Designing a Minibinder for a MaoC Family Dehydratase

The target was a MaoC family dehydratase from a Chloroflexota bacterium, and the binder was a 68-residue minibinder.

Target sequence: MGSVITDVMQSFIGAKSPPITYRVSHRDVARFNAAIRGVLPPVENDPDLEGNEAMIEANPLILRSFITAPFDPPFPEPFHDVLDGGSRFKFIRPVVAGDEITAVRKMQEIFEKSGRFGPMLFKITEVSYSDASGELVATQESTSISYGRPAGSV

Starting binder, the first parent sequence: RFDADEPRELEVHRRGNELDVRANRPDAAALELARAAAALDFGLRARITSVVRREGDSLNVRVRLEPR

This is the structural model for those sequences.
Amino acid sequence: MGSVITDVMQSFIGAKSPPITYRVSHRDVARFNAAIRGVLPPVENDPDLEGNEAMIEANPLILRSFITAPFDPPFPEPFHDVLDGGSRFKFIRPVVAGDEITAVRKMQEIFEKSGRFGPMLFKITEVSYSDASGELVATQESTSISYGRPAGSV
Amino acid sequence: RFDADEPRELEVHRRGNELDVRANRPDAAALELARAAAALDFGLRARITSVVRREGDSLNVRVRLEPR
């Protein structure tokens, strides 16, 4: 009978979030690496950052820590609960300390499936990470699955 | 190592207390990325407990949480 997907929701296909730009500092790289390993940062990461150390490569998953803006206007969420349907990363170029990275999220696909708790809304989005020259550094394609009680109900 | 003609790819799916990670180049760098992905999703107590080969060159890496 009725689809969960409205004309307003369909109009979001191809929509992009407002861009957010982050600077990748040497400190950010050191803190990320320490957090991944569960240890204190090495002492050599003391802020003696001279120009020649600006080429230190980051673990590329540091990009996942960069928040994207919500869509504007916001996506009209039909359900309260959300599941993570997985992510696919493409790493095209290394990220180095000193880089400025701009993150933009794009709505690629919207579709529905029936589930145990009624209809489920699937959204596939892609975050593009670009450098200061506008060149693509990486992408993250993600699937979210919305389900359960209607959003906005109390 | 990055290759402009063949980007490094990583597919990440959470299955309960496990993280299923696939890589198009299953080398030491892919394992490091898998550990980083697990740390982001499960915190610092995640460890790689098995590495499972799938479909040709692909590598499935399973990560399990350490007990509390």

Every structure and every binding outcome described here was computed, and none was measured.

The first candidate carried three substitutions in the binder, Leu10Val, Val12Ser and Leu33Lys. Its predicted binding was far weaker than the parent's, so the parent sequence was kept. In the parent, Leu10 and Val12 sat on the first strand, where their backbones hydrogen-bonded with the target's Phe89 and Ser87 and both side chains touched Phe89. Leu33, on the first helix, lay against the target's Pro60, Leu61 and Phe91. The model could not place the new residues reliably, so their contacts are unknown. A likely problem is that lysine brought a charge to a greasy spot, but the three changes were never separated.

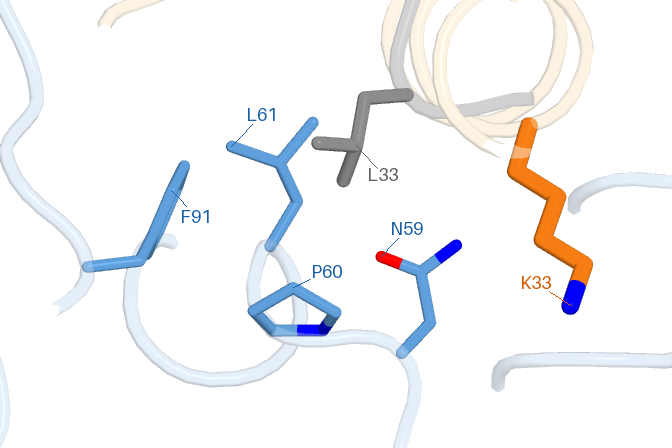
Close-up of Leu33Lys laid onto the parent's pose, with the old side chain in gray, the new one in orange and the target's Asn59, Pro60, Leu61 and Phe91 in blue. The close-ups each come from a single predicted structure, whose polar contacts are dashed; a bond that most other predictions lack is treated as absent in the text.

The next candidate had a single substitution, Ala37Glu, on the first helix. It was far less likely to bind, by the model, and was not carried forward. Ala37 had only grazed the target's Leu61 and Arg64. Glu37 reached further, forming a salt bridge with Arg64 and touching Phe89. Meanwhile, the binder's His13 lost its contact with Gly86, and Leu33 lost Phe91. The larger side chain probably cost more in fit than its new charge pair returned.

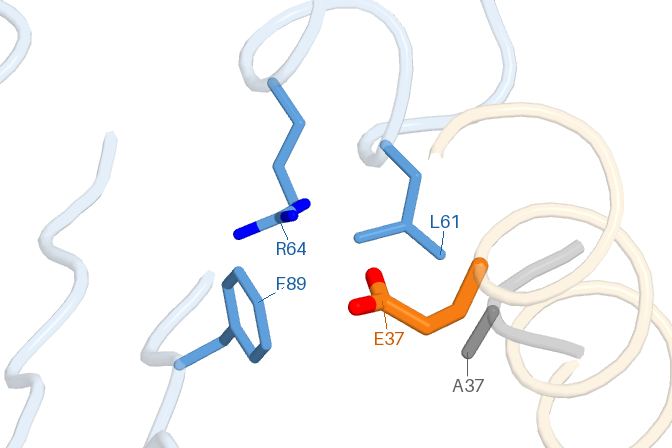
Close-up of Ala37Glu, with the target's Leu61, Arg64 and Phe89.

Three substitutions came together in the following candidate: Glu11Lys, Val12Tyr and Leu33Asp. By the score it was greatly inferior to the parent sequence, which stayed in place. Glu11, on the first strand, had made slight contact with the target's Ser87 and Arg88; Lys11 lay against Arg88, a residue of like charge. Tyr12 kept the backbone pairing with Ser87 and added a hydrogen bond to Arg64. Asp33 hydrogen-bonded to Asn59 but gave up Pro60, Leu61 and Phe91. Leu10 also shifted from Phe89 to Leu61. Swapping greasy contact for a charged group at position 33 may have hurt, though no single change can be blamed.

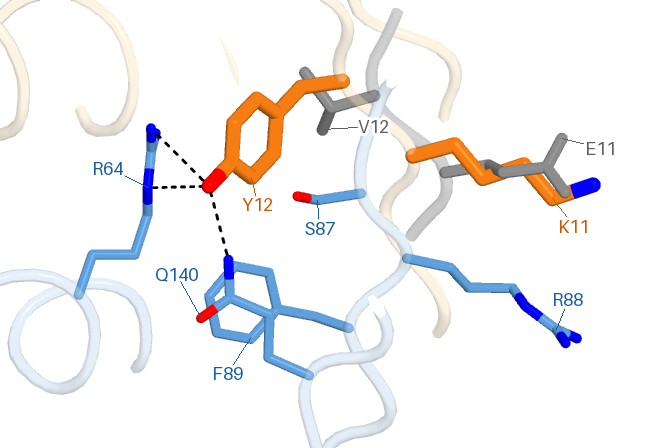
Close-up of Val12Tyr and Glu11Lys, with the target's Arg64, Ser87, Arg88, Phe89 and Gln140.

Glu32Arg, also on the first helix, was then tried alone. It was a poorer predicted binder than the parent, and Glu32 was retained. The original glutamate had made only slight contact with the target's Asn59, while Arg32 reached across to Ile36. The binder's Phe2 gained a contact with Ile92, but Ala36 lost its contact with Leu61. A charged side chain probably gains little from a greasy partner such as Ile36.

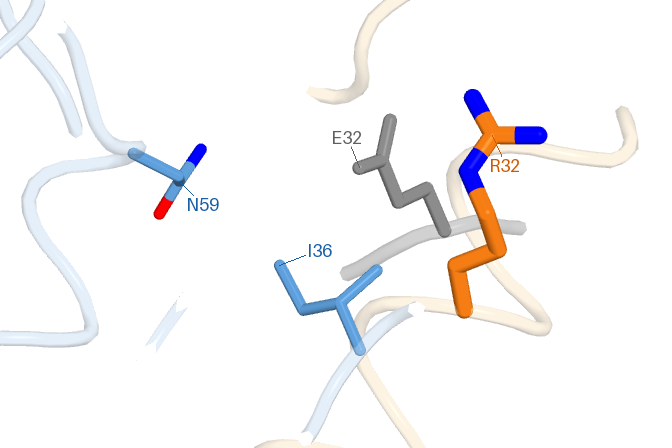
Close-up of Glu32Arg, with the target's Ile36 and Asn59.

Another candidate combined Pro7Trp, Arg8Asp and Glu11Trp, all at or near the first strand. Its predicted affinity was far lower, and none of the three was adopted. In the parent, Pro7 touched the target's Ile92, Arg8 paired with Phe91 through its backbone and also lay against it, and Glu11 lightly met Ser87 and Arg88. No reliable placement was obtained for the new side chains. Two bulky tryptophans and a reversed charge were a lot for one edge to absorb, but which of them did the harm cannot be told.

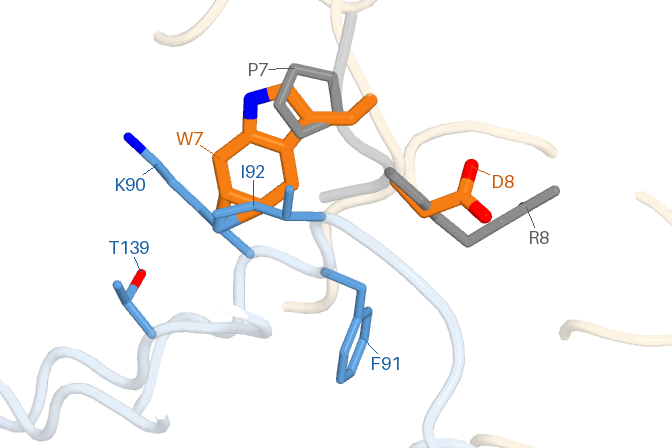
Close-up of Arg8Asp and Pro7Trp, with the target's Lys90, Phe91, Ile92 and Thr139.

The first helix was changed at three neighboring positions in the next candidate: Arg35Ser, Ala36Pro and Ala37Val. Predicted binding was far weaker, and the parent sequence again stood. Before the change, Arg35 had no lasting contact with the target, Ala36 rested on Ile36 and Leu61, and Ala37 came close to Leu61 and Arg64. The altered residues could not be positioned with confidence. Proline tends to disrupt the middle of a helix, which may explain the drop, although the other two changes came with it.

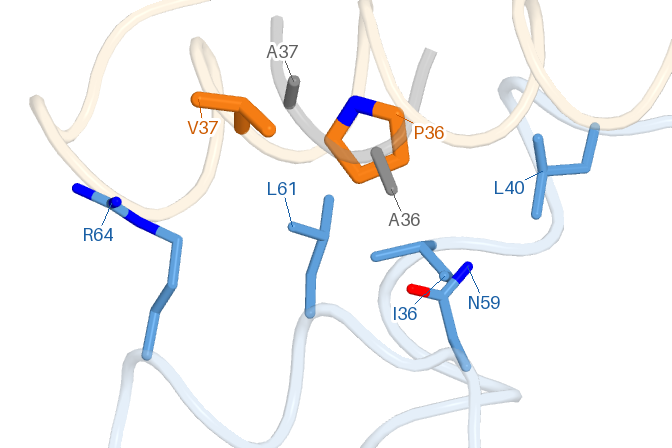
Close-up of Ala36Pro and Ala37Val, with the target's Ile36, Leu40, Asn59, Leu61 and Arg64.

Glu9Thr was a lone substitution on the first strand. By the score it was level with the parent, so it was not taken up. Glu9 had lain against the target's Lys90, while the shorter Thr9 made only light contact with Arg88, Phe89 and Lys90. The binder's Phe2 picked up Ile92 as well. The glutamate's contact with Lys90 therefore seems to have contributed little to predicted binding.

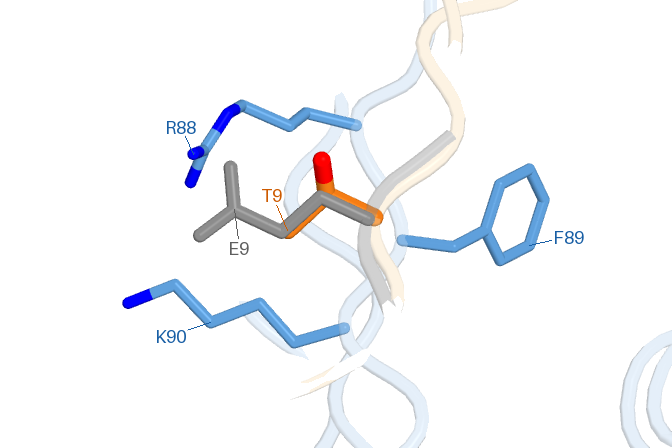
Close-up of Glu9Thr, with the target's Arg88, Phe89 and Lys90.

Ala36Gln was tested next, by itself, on the first helix. This candidate was less likely to bind, by the model, and alanine remained. Ala36 had touched the target's Ile36 and Leu61. Gln36 held on to Ile36 and formed a hydrogen bond to Asn59, but lost Leu61. Nearby, the binder's Ala37 gained Leu61, and Leu40 lost Arg64. The longer, polar side chain probably fitted this close, greasy contact less well than a small one.

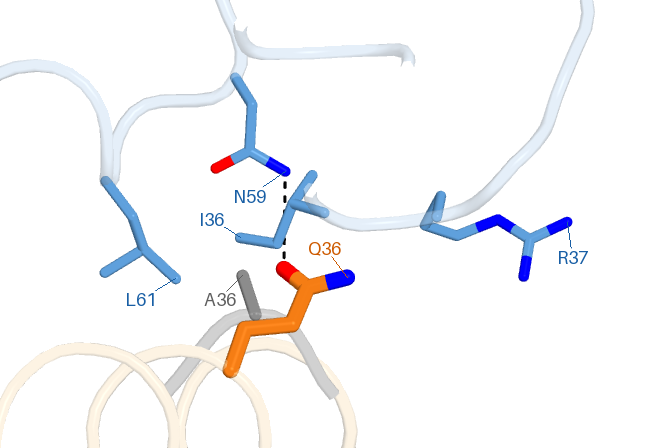
Close-up of Ala36Gln, with the target's Ile36, Arg37, Asn59 and Leu61.

Asp41Tyr changed one residue near the end of the first helix. It was a better predicted binder, so Tyr41 was carried forward into a new parent sequence. Asp41 had formed a salt bridge with the target's Arg64; Tyr41 gave that up and lay against the same arginine instead. A broad aromatic ring can cover more of an arginine side chain than a short acid can, which may be why the exchange paid.

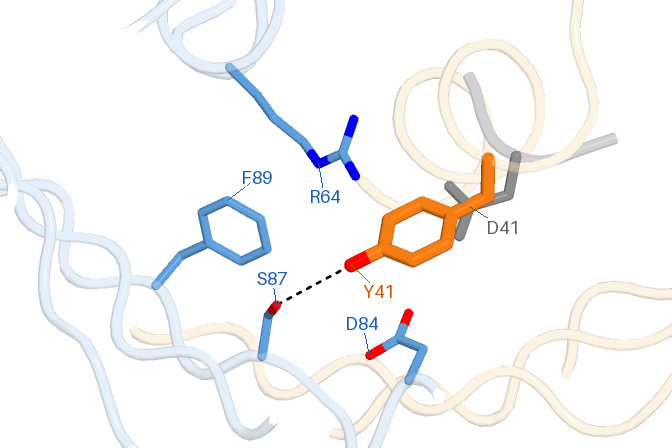
Close-up of Asp41Tyr, with the target's Arg64, Asp84, Ser87 and Phe89.

On the Tyr41 background, Arg8Gln replaced a charged residue of the first strand with a neutral one. Predicted affinity was essentially unchanged, and Arg8 was kept. Both residues paired with the target's Phe91 through the backbone, and both side chains lay against it. Since those contacts survived, the positive charge itself appears to have mattered little here.

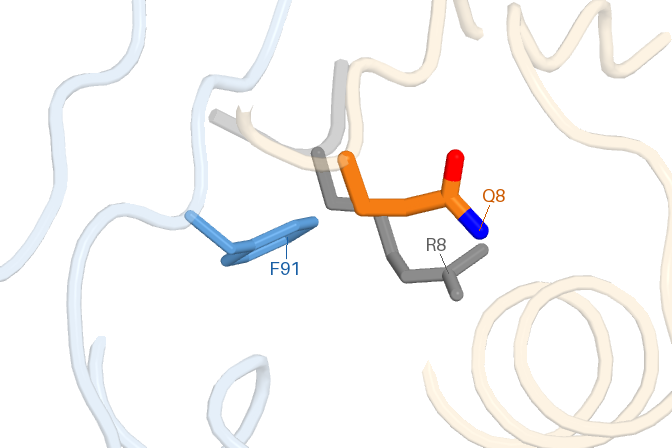
Close-up of Arg8Gln, with the target's Phe91.

Phe2Arg altered the loop near the start of the binder. The candidate scored about the same as its parent, and Phe2 stayed. The phenylalanine had touched the target's Phe91, Arg93 and Pro94, whereas Arg2 made no lasting contact with the target. That an aromatic residue could be lost so cheaply suggests that this end of the interface carried little of the predicted binding.

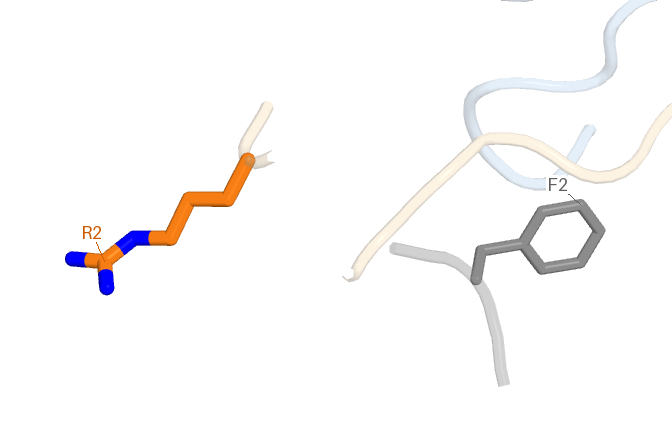
Close-up of Phe2Arg, with the old binder laid onto the new pose and no target residue near enough to be drawn.

The single substitution Leu40Arg put a charge on the first helix. Predicted binding was weaker, so the parent sequence kept its leucine. Leu40 had rested on the target's Phe32, Leu61 and Arg64. Arg40 still lay against Arg64, now with two positive charges close together, and no longer touched Phe32 or Leu61. Repulsion between the like charges, along with the lost greasy contact, is a reasonable explanation.

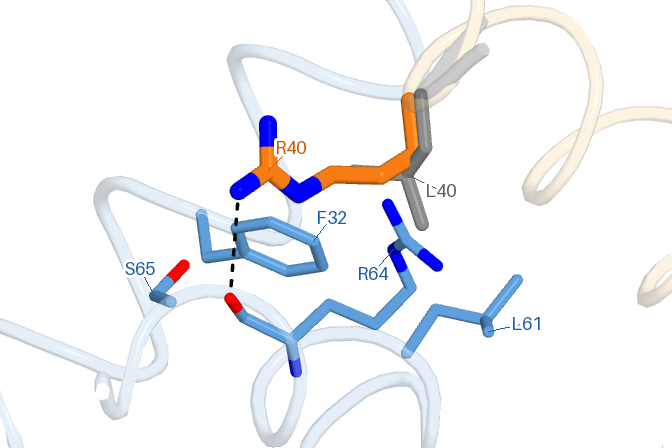
Close-up of Leu40Arg, with the target's Phe32, Leu61, Arg64 and Ser65.

Glu18Val fell on the second strand, away from the target. The candidate was superior by the score, and Val18 joined Tyr41 in the parent sequence. Neither the old residue nor the new one had a lasting contact with the target. The only recorded difference at the interface was that the binder's Arg35 came to rest on Ile36. That is too little to account for the result, whose cause remains open.

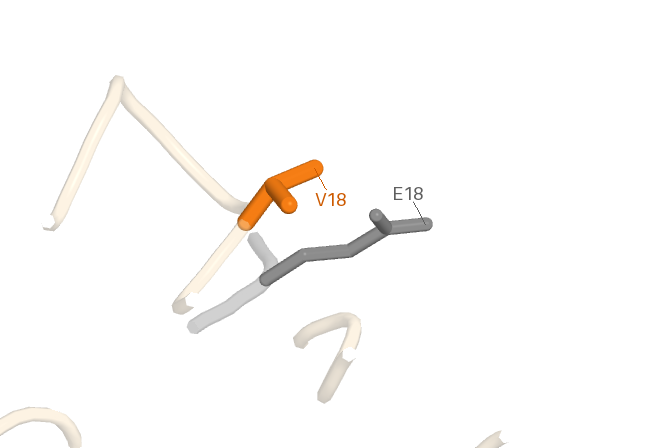
Close-up of Glu18Val, with no target residue near enough to be drawn.

Glu9Arg, Glu11Asp and Leu40Phe were then introduced together. This was a poorer predicted binder than the parent, and all three were dropped. Arg9 lay against the target's Lys90, as Glu9 had, but with like charge. Asp11 stayed on Arg88 and formed a salt bridge with it. Phe40 touched Arg64 and Ser65 but lost Phe32 and Leu61, and the binder's His13 gained a hydrogen bond to the backbone of Asp84 and a contact with Gly85. The new polar contacts evidently did not make up for what was lost, perhaps mainly the greasy contact at position 40, but the changes were not tested apart.

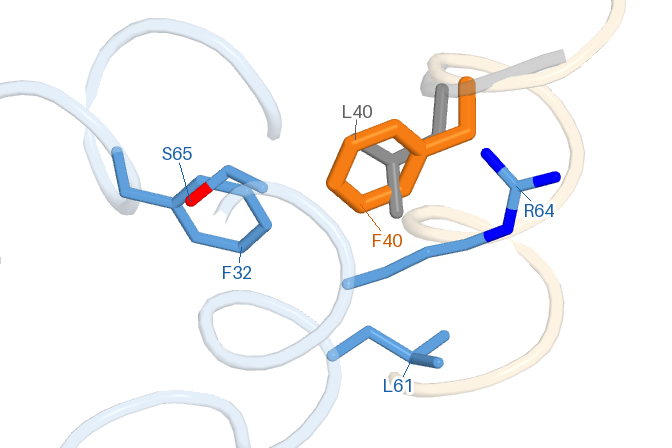
Close-up of Leu40Phe, with the target's Phe32, Leu61, Arg64 and Ser65.

Ile48Val trimmed a residue on the third strand, again without lasting contact with the target before or after. The candidate's predicted affinity was lower, and Ile48 was retained. On the first helix, the binder's Ala39 gained a contact with the target's Ile36 while Arg35 lost one. This small trade does not explain the outcome.

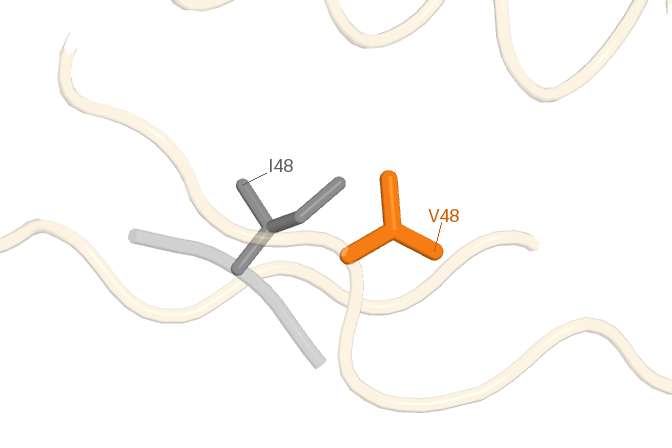
Close-up of Ile48Val, with the old binder laid onto the new pose and no target residue near enough to be drawn.

The next candidate brought Ile48Val back alongside Ala39Val and Leu44Pro. Predicted binding was stronger, and all three substitutions entered the parent sequence. Ala39 had only brushed the target's Ile36, whereas Val39 lay against Phe32, Ala35 and Ile36. Pro44, in the loop after the helix, kept just a slight contact with Ala35, where Leu44 had rested more fully. Val48 still did not meet the target. The larger greasy side chain at position 39 may have helped, but it was not tested alone. Ile48Val had lowered the prediction by itself, so the gain depended on its companions.

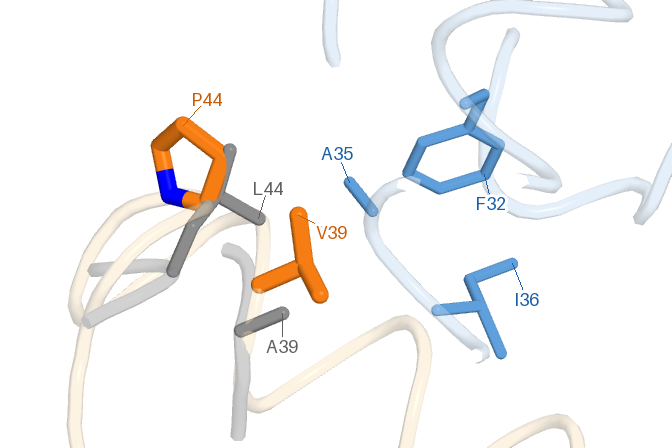
Close-up of Ala39Val and Leu44Pro, with the target's Phe32, Ala35 and Ile36.

This last candidate was the overall best, far superior to the starting binder by the score. It differed from the start by Glu18Val, Ala39Val, Asp41Tyr, Leu44Pro and Ile48Val.

Final binder: RFDADEPRELEVHRRGNVLDVRANRPDAAALELARAAAVLYFGPRARVTSVVRREGDSLNVRVRLEPR

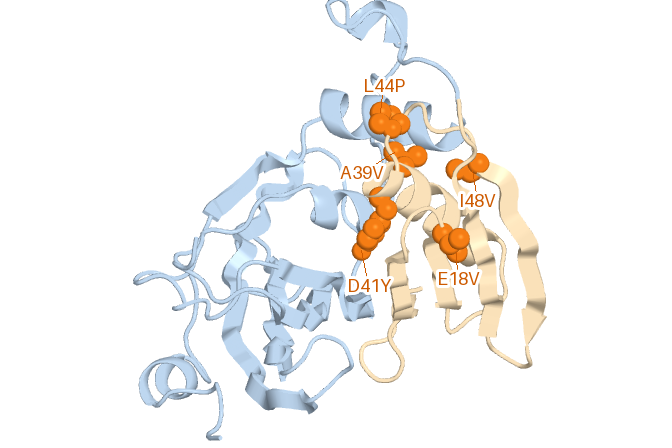
The whole final complex, with the target in pale blue, the binder in pale orange and the side chains that differ from the start shown as orange spheres.

What the predictions favor is a greasy helix face set beside a strand that pairs through its backbone. On the first helix, Leu33 sat on the target's Pro60, Leu61 and Phe91, and Leu40 on Phe32, Leu61 and Arg64. Both are best left as leucine: arginine at 40 was worse alone, while phenylalanine there, and lysine or aspartate at 33, appeared only in losing groups. Position 36 favored a small residue, since glutamine was worse alone and proline failed in company. Position 37 also favored alanine over glutamate. Valine at 39 looks promising for the pocket of Phe32, Ala35 and Ile36, though its share of the gain is unproven.

Around the target's Arg64, tyrosine at 41 was favored over a salt bridge, and a second positive charge nearby is best avoided. Arginine at 32 was also unfavorable. On the first strand, residues 8, 10 and 12 held the backbone pairing with Phe91, Phe89 and Ser87, which is worth preserving. Side chains at the strand's outer end were less critical: Phe2Arg, Arg8Gln and Glu9Thr each changed little. No replacement at 11 appeared in a winning candidate, but none was tried alone. Finally, positions 18 and 48 affected the predictions without touching the target, so residues away from the interface deserve testing too.